Our target was a ribosome recycling factor domain-containing protein from Nitrospinota: MSGLKSAWELSLEKSEKLVPELKNKKKITKQQKERINDIRKEYIAKIADKDVMMQDKLGKLNDRIPPDEIKYAMEALQKEFAEEKKILEEKMEKEIESVRN

Our starting binder was this nanobody: EVQLVESGGGVVQPGGSLRLSCAASGFIFKFSLLYWYRQAAGIERELIARISTEGDTGYVDSVKGRFTISRDNSENTMYLQMNSLRAEDTGLYYCAKLDLRSLSDALLIWGQGTLVTVSS

Here is the predicted structure of the unmutated complex.
């Protein structure tokens, strides 16, 4: 008589009692994971474009900037790129967080 | 959009003083390498002063001791204080910035210029 409840019914009851924290640990659907990956790819590409532009400008300095001024120009290009990268990374994290809720 | 707007030019007697301003927008001013150039009639633009991102200043010999470049990062404005002006300082004065963001091949972005005339 111990088999009045089916194993299927007992399995359902056990799965329904999963720890709420695991169920509430921001389960990310397949669609949400894909969206987050797309966001990361978009921002990685934006940062790479800025880097290519910076490297191109750095390569032109010797022909166009007096030798005494090159160190200041290199510093300025690198600082501007670093700040633009930081801004893009912050935007990326905000967009990802909005996908997670 | 990057914009540089010079002001403060005018007519002044030899030995006089002027203060030029360069109001800037459309970029991260505090990280910009900034310049003053000038152009006399029939001559190419010449670099006269630089202020680095860290505030390091440099001048061409012809203006050392007479001109002072400065920046106010809170106002997004660069200045050129010109003292002991001479007739040869007459020209169109431009501010310029090193351009990371342009898709063009140019390295510098220019303002429209402000005219300084030193005449007796």
């Amino acid at each position: 008589m111990s088999g009045l409840k089916s194993a299927w019914e007992l399995s359902l009851e056990k799965s329904e009692k999963l720890v709420p924290e695991l169920k509430n640990k921001k389960k990310i659907t397949k669609q949400q994971k894909e969206r987050i990956n797309d966001i990361r790819k978009e921002y990685i590409a934006k940062i790479a474009d800025k880097d290519v532009m910076m490297q191109d400008k750095l390569g032109k300095l010797n022909d166009r900037i007096p030798p005494d001024e090159i160190k200041y120009a290199m510093e300025a290009l690198q600082k501007e790129f670093a700040e633009e990268k930081k801004i893009l990374e912050e935007k990326m994290e905000k967009e990802i967080e909005s996908v997670r809720n | 959009e990057v914009q540089l707007v010079e002001s403060g030019g005018g007519v002044v007697q030899p030995g006089g003083s002027l203060r030029l301003s360069c109001a800037a927008s459309g970029f991260i001013f505090k990280f910009s390498l900034l310049y003053w150039y000038r152009q006399a009639a029939g001559i190419e633009r010449e670099l006269i002063a630089r202020i680095s991102t860290e505030g390091d200043t440099g001048y061409v010999d012809s203006v050392k001791g007479r001109f002072t470049i400065s920046r106010d990062n809170s106002e997004n404005t660069m200045y050129l204080q010109m003292n002991s002006l001479r007739a040869e300082d007459t020209g169109l004065y431009y501010c310029a910035k090193l351009d990371l963001r342009s898709l063009s091949d140019a390295l510098l972005i220019w303002g429209q210029g402000t005219l300084v005339t030193v005449s007796s």

The site was largely helical, with methionines, leucines and an aromatic Tyr72 set among many charged residues. The binder's CDR1 and CDR2 loops gathered along the target from Glu69 to Glu83, while CDR3 also reached the stretch from Met53 to Arg64. Numbering is sequential along each chain and follows no antibody scheme. All structures were modelled, and the effects on binding are estimates that no experiment has tested.

Each variant was compared with the template, the best design up to that point. The first changed serine 52 to tyrosine and aspartate 99 to phenylalanine, and was predicted to weaken binding. Binder Ser52 had rested against target Tyr72, while binder Asp99 only grazed target Lys57. No reliable bound arrangement emerged, so crowding beside Tyr72 was just one possibility.

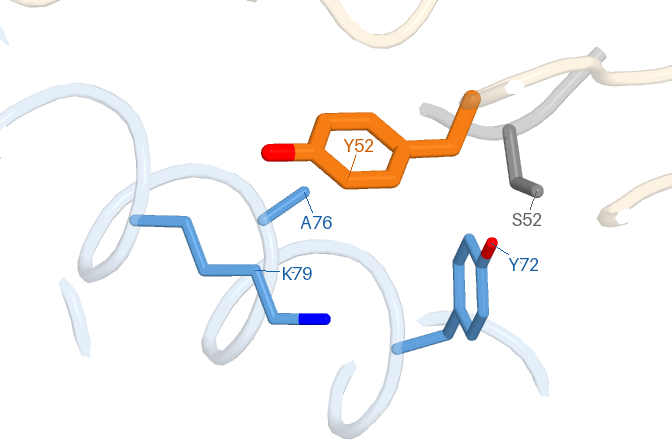
Serine 52 to tyrosine, with the old side chain gray, the new one orange, and target Tyr72, Ala76 and Lys79 blue. These views use one predicted model apiece and draw its polar contacts as dashes; some don't hold up in repeat predictions, and the text doesn't count them.

Changing aspartate 99 to tryptophan and serine 102 to aspartate made little computed difference. The tryptophan found no lasting partner. Binder Asp102 hydrogen-bonded to target Lys57 through the backbone, but binder Leu100 lost touch with target Phe81. The template stayed.

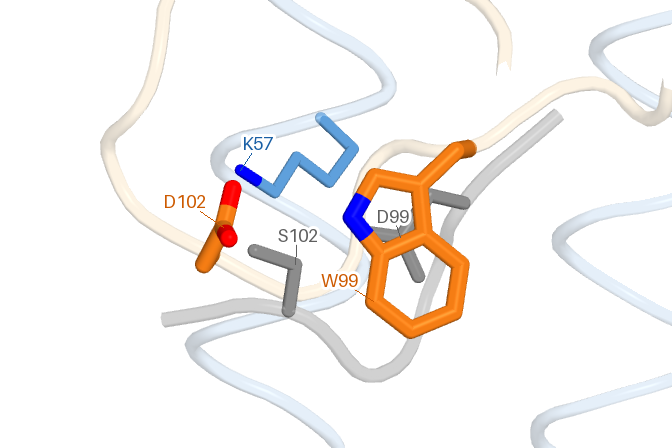
Serine 102 to aspartate and aspartate 99 to tryptophan, beside target Lys57.

Serine 52 to valine with leucine 103 to phenylalanine roughly matched the template in silico and was set aside. Valine kept the contact with target Tyr72, and phenylalanine covered target Val52 as well as Met53. Losses elsewhere, including binder Glu54's salt bridge to target Lys79, may have offset the extra packing.

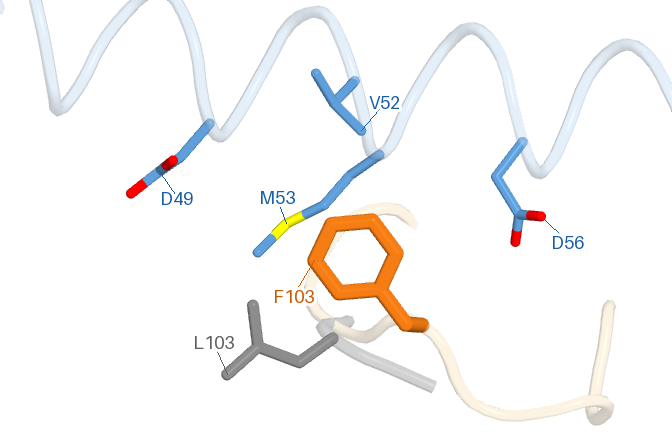
Leucine 103 to phenylalanine near target Val52 and Met53, with the old binder superimposed on the new pose.

Next, glutamate 54 to threonine and leucine 107 to glutamate produced a large predicted loss. The pair removed the bridge to target Lys79 and a leucine lying against target Lys57 and Arg64, and the binder could no longer be placed confidently. Glutamate might seem suited to those positive neighbours, but their long hydrocarbon stems may prefer a nonpolar partner.

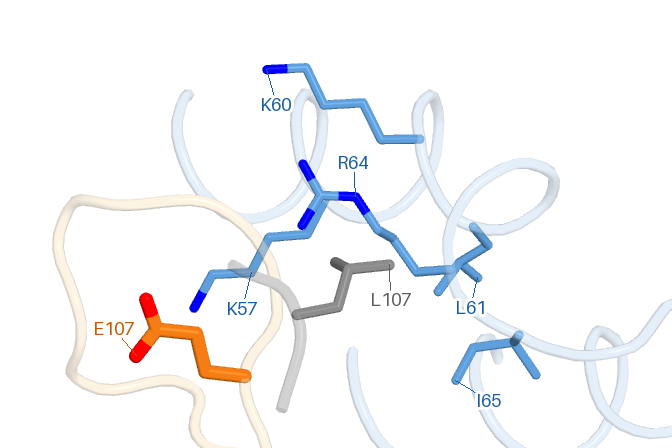
Leucine 107 to glutamate, among target Lys57, Lys60, Leu61 and Arg64.

With leucine 33 to glycine and serine 104 to threonine, the modelled interface deteriorated. Binder Leu33 had covered target Tyr72, Ala73 and Ala76, and binder Ser104 had shared a backbone hydrogen bond with target Lys57. Stripping away the leucine's hydrophobic surface was a plausible cause, though the variant's pose was too uncertain to tell.

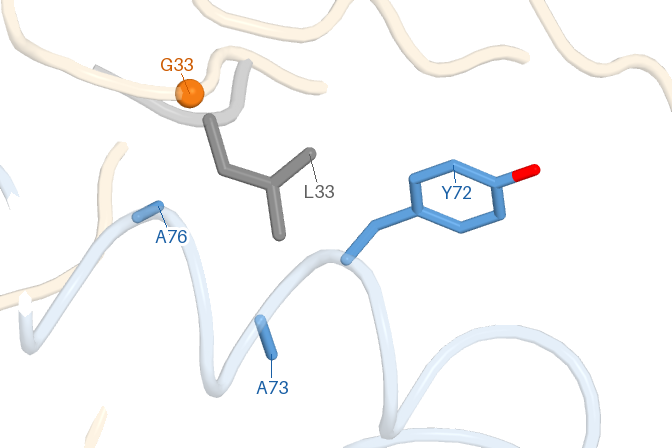
Leucine 33 to glycine, facing target Tyr72, Ala73 and Ala76.

Serine 52 to phenylalanine plus leucine 107 to glutamate was computed to be strongly unfavorable. This again put a ring beside target Tyr72 and a charge where leucine had met target Lys57 and Arg64. Without a dependable complex, neither change could be singled out.

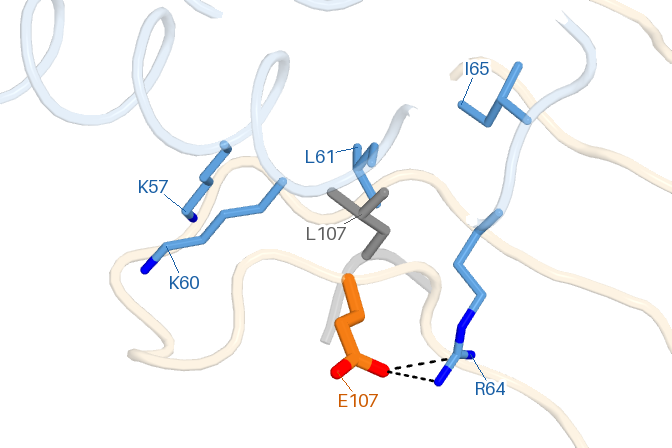
Leucine 107 to glutamate, with target Lys57, Leu61, Arg64 and Ile65.

The variant carrying arginine 50 to leucine and aspartate 105 to tryptophan underperformed badly in silico. Binder Arg50 had leaned on target Tyr72 and paired with Glu69, while binder Asp105 had paired with target Lys60. No convincing pose remained, perhaps because neither uncharged replacement could form those salt bridges.

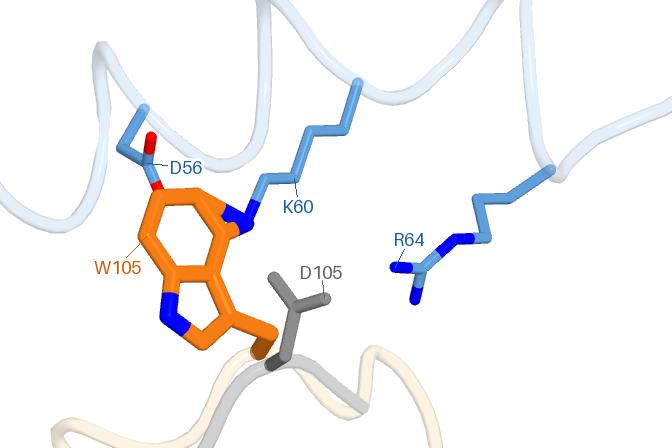
Aspartate 105 to tryptophan, near target Asp56, Lys60 and Arg64.

Arginine 50 to glutamine with serine 52 to glycine was predicted to weaken binding sharply. Both original residues had touched target Tyr72, and glutamine lacked the charge to complement target Glu69. The new contacts were unresolved, but a second loss without binder Arg50 suggested that it mattered.

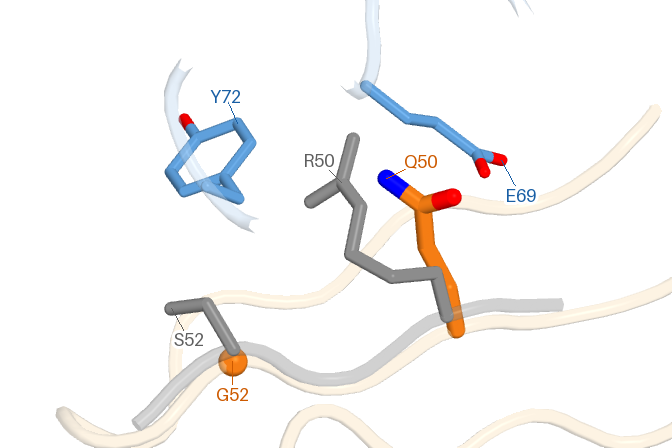
Arginine 50 to glutamine and serine 52 to glycine, by target Glu69 and Tyr72.

Tyrosine 35 to arginine and leucine 107 to valine gave a steep predicted loss. Binder Tyr35 had only brushed target Ile65 and Glu69. Valine may have been too short to replace the leucine against target Lys57 and Arg64, although the pose was unreliable and the new arginine could have contributed. The starting design remained the template.

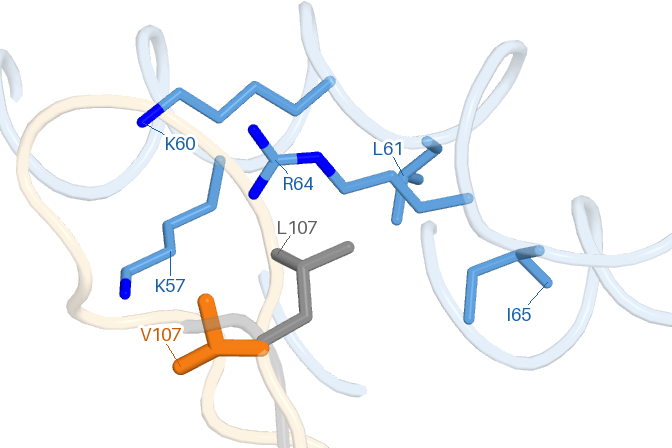
Leucine 107 to valine near target Lys57, Leu61 and Arg64, with the variant superimposed on the earlier design's pose.

Phenylalanine 31 to valine and alanine 106 to serine were together computed to be favorable. In CDR1, the ring had lain against target Lys79 and Glu83, whereas valine met Glu80. The serine retained alanine's backbone hydrogen bond with target Lys57, and binder Leu100 picked up target Met53. These shifts did not clearly explain the result. Both changes entered the template.

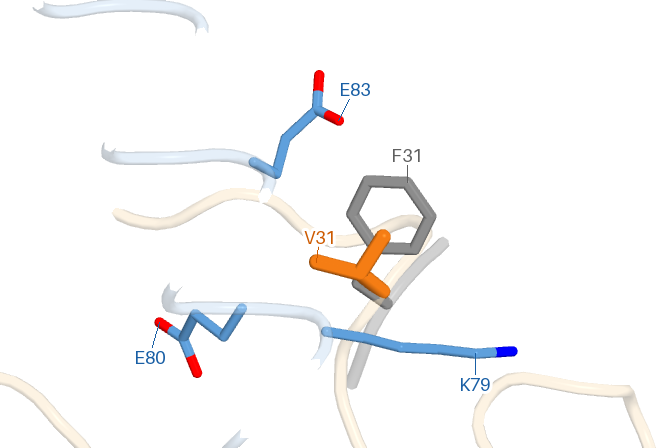
Phenylalanine 31 to valine, opposite target Lys79, Glu80 and Glu83.

On that background, lysine 30 to arginine with leucine 100 to tyrosine was predicted to strengthen binding. The lysine had scarcely reached target Glu83, but arginine formed a salt bridge with it. In CDR3, tyrosine kept leucine's contacts with target Met53, Met54, Glu80 and Phe81, extended to Lys50 and Lys57, and hydrogen-bonded to Glu84. A ring with a polar tip appeared to suit this partly oily, partly charged patch, though either change could have helped. Some neighbouring contacts lapsed, but both changes were carried forward.

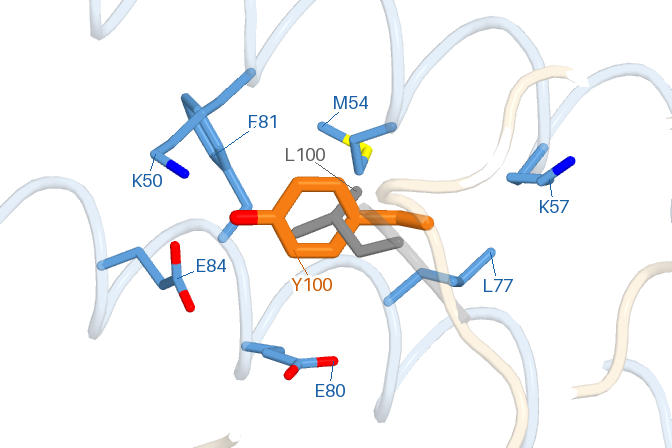
Leucine 100 to tyrosine, amid target Lys50, Met54, Phe81 and Glu84.

With tyrosine 35 to lysine and leucine 107 to phenylalanine, the modelled interface improved. Binder position 35 went from skimming target Ile65 to having no persistent contact. Phenylalanine preserved leucine's packing against target Lys57, Lys60 and Arg64 and also reached Leu61, suggesting that a larger hydrophobic group filled this space better. This variant became the template.

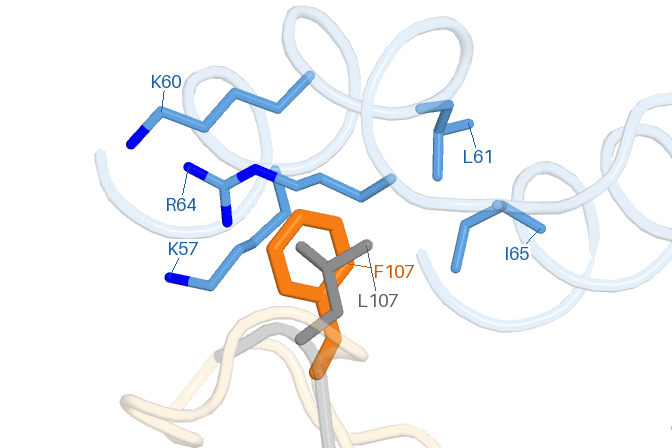
Leucine 107 to phenylalanine, alongside target Lys57, Lys60, Leu61 and Arg64.

Valine 31 to leucine combined with tyrosine 100 to phenylalanine underperformed in silico and was dropped. Leucine touched the same target residues as valine. Phenylalanine still packed broadly, but without the hydroxyl it lost the hydrogen bonds to target Lys50 and Glu84. That seemed the likelier cost, although binder Ile28 also parted from target Ile87.

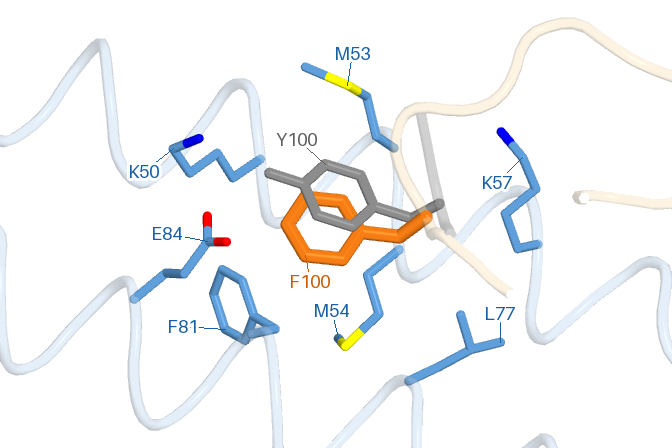
Tyrosine 100 to phenylalanine, with target Lys50, Met53, Met54, Phe81 and Glu84.

Valine 31 to histidine and threonine 53 to glycine left predicted binding about level, so the template stood. Histidine still met target Lys79 and Glu80, while glycine gave up a hydrogen bond to target Glu75 and contact with Ala76. Either these were dispensable or other contacts compensated, such as a new bridge from binder Lys35 to target Glu69.

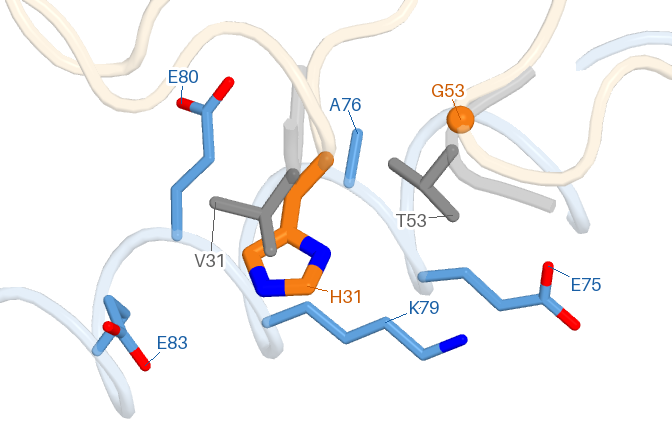
Valine 31 to histidine and threonine 53 to glycine, along target Glu75, Ala76, Lys79 and Glu80.

Changing arginine 50 to serine and serine 52 to threonine brought a predicted loss. Threonine stayed against target Tyr72, but the short serine replaced neither arginine's packing there nor its salt bridge to target Glu69. Binder Lys35 paired with that glutamate, apparently without making up the difference. Neither change was kept.

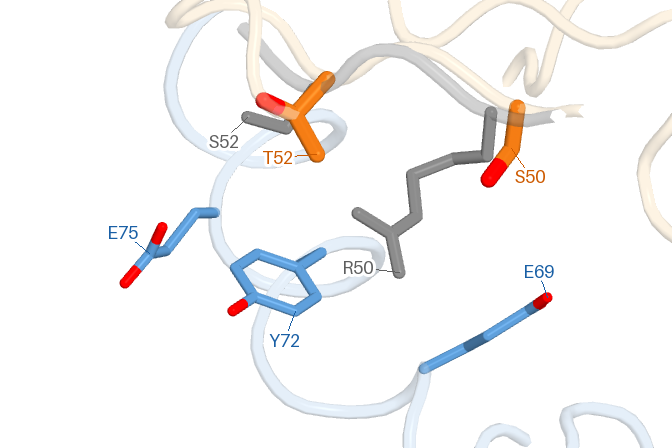
Serine 52 to threonine and arginine 50 to serine, near target Glu69, Tyr72 and Glu75.

Arginine 30 to lysine with glutamate 54 to aspartate was computed to be roughly neutral and was not adopted. Aspartate, like glutamate, bridged to target Lys79 while sitting near the similarly charged Glu75. Lysine lost the bridge to target Glu83 at little apparent cost, hinting that binder Tyr100 had contributed more than Arg30 when they arrived together.

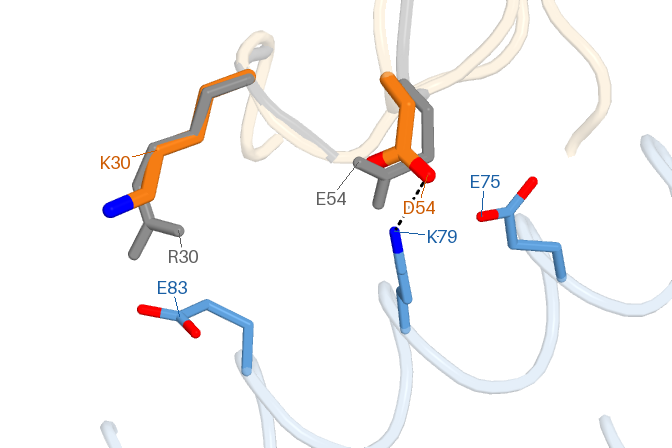
Glutamate 54 to aspartate and arginine 30 to lysine, with target Glu75, Lys79 and Glu83.

Glutamate 54 to aspartate with phenylalanine 107 to serine was predicted to weaken binding. Aspartate again held target Lys79, but serine touched only target Lys57, leaving Lys60, Leu61 and Arg64. Since the aspartate had been tolerated in the previous pair, the missing ring was the probable cause.

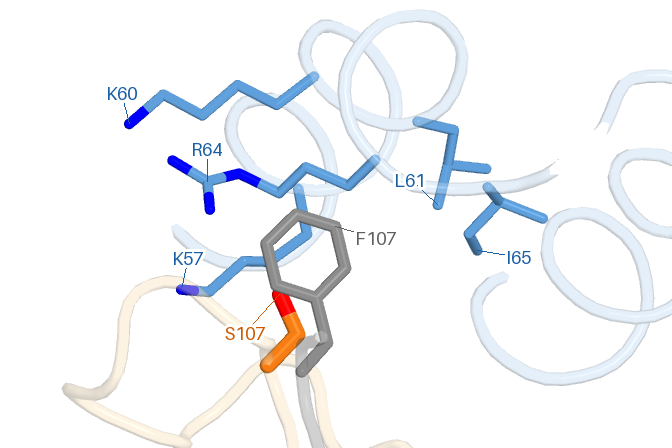
Phenylalanine 107 to serine, beside target Lys57, Lys60, Leu61 and Arg64.

The best design overall therefore carried Arg30, Val31, Lys35, Tyr100, Ser106 and Phe107. It far outperformed the start in silico, and its interface was modelled with moderate confidence.

Its sequence was: EVQLVESGGGVVQPGGSLRLSCAASGFIFRVSLLKWYRQAAGIERELIARISTEGDTGYVDSVKGRFTISRDNSENTMYLQMNSLRAEDTGLYYCAKLDYRSLSDSFLIWGQGTLVTVSS

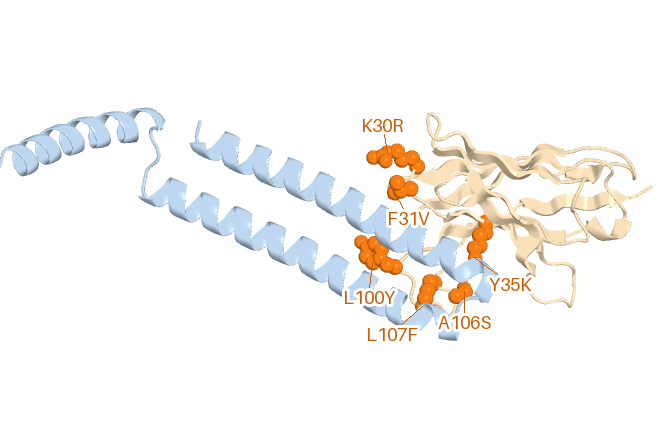
The whole final complex, with the target pale blue, the binder pale orange, and side chains that differ from the start as orange spheres.

So what did this target want from a binder? Because changes came in pairs, each preference remained an inference. In CDR3, the predictions favored tyrosine at 100, offering a ring to target Met53 and a hydroxyl to Lys50 and Glu84. At binder position 107 they favored a large hydrophobic residue, best of those tried phenylalanine, against target Leu61 and the stems of its basic neighbours.

Around target Tyr72, they favored keeping the binder's leucine at 33, a compact side chain such as serine or valine at 52, and arginine at 50 to pair with target Glu69. Binder Lys97, Arg101 and Asp105 supplied further salt bridges whose individual worth was untested, while positions 30, 31 and 53 looked more forgiving. The predictions argued against a small or acidic residue at 107, a ring at 52, glycine at 33, and giving up either the arginine at 50 or the hydroxyl at 100.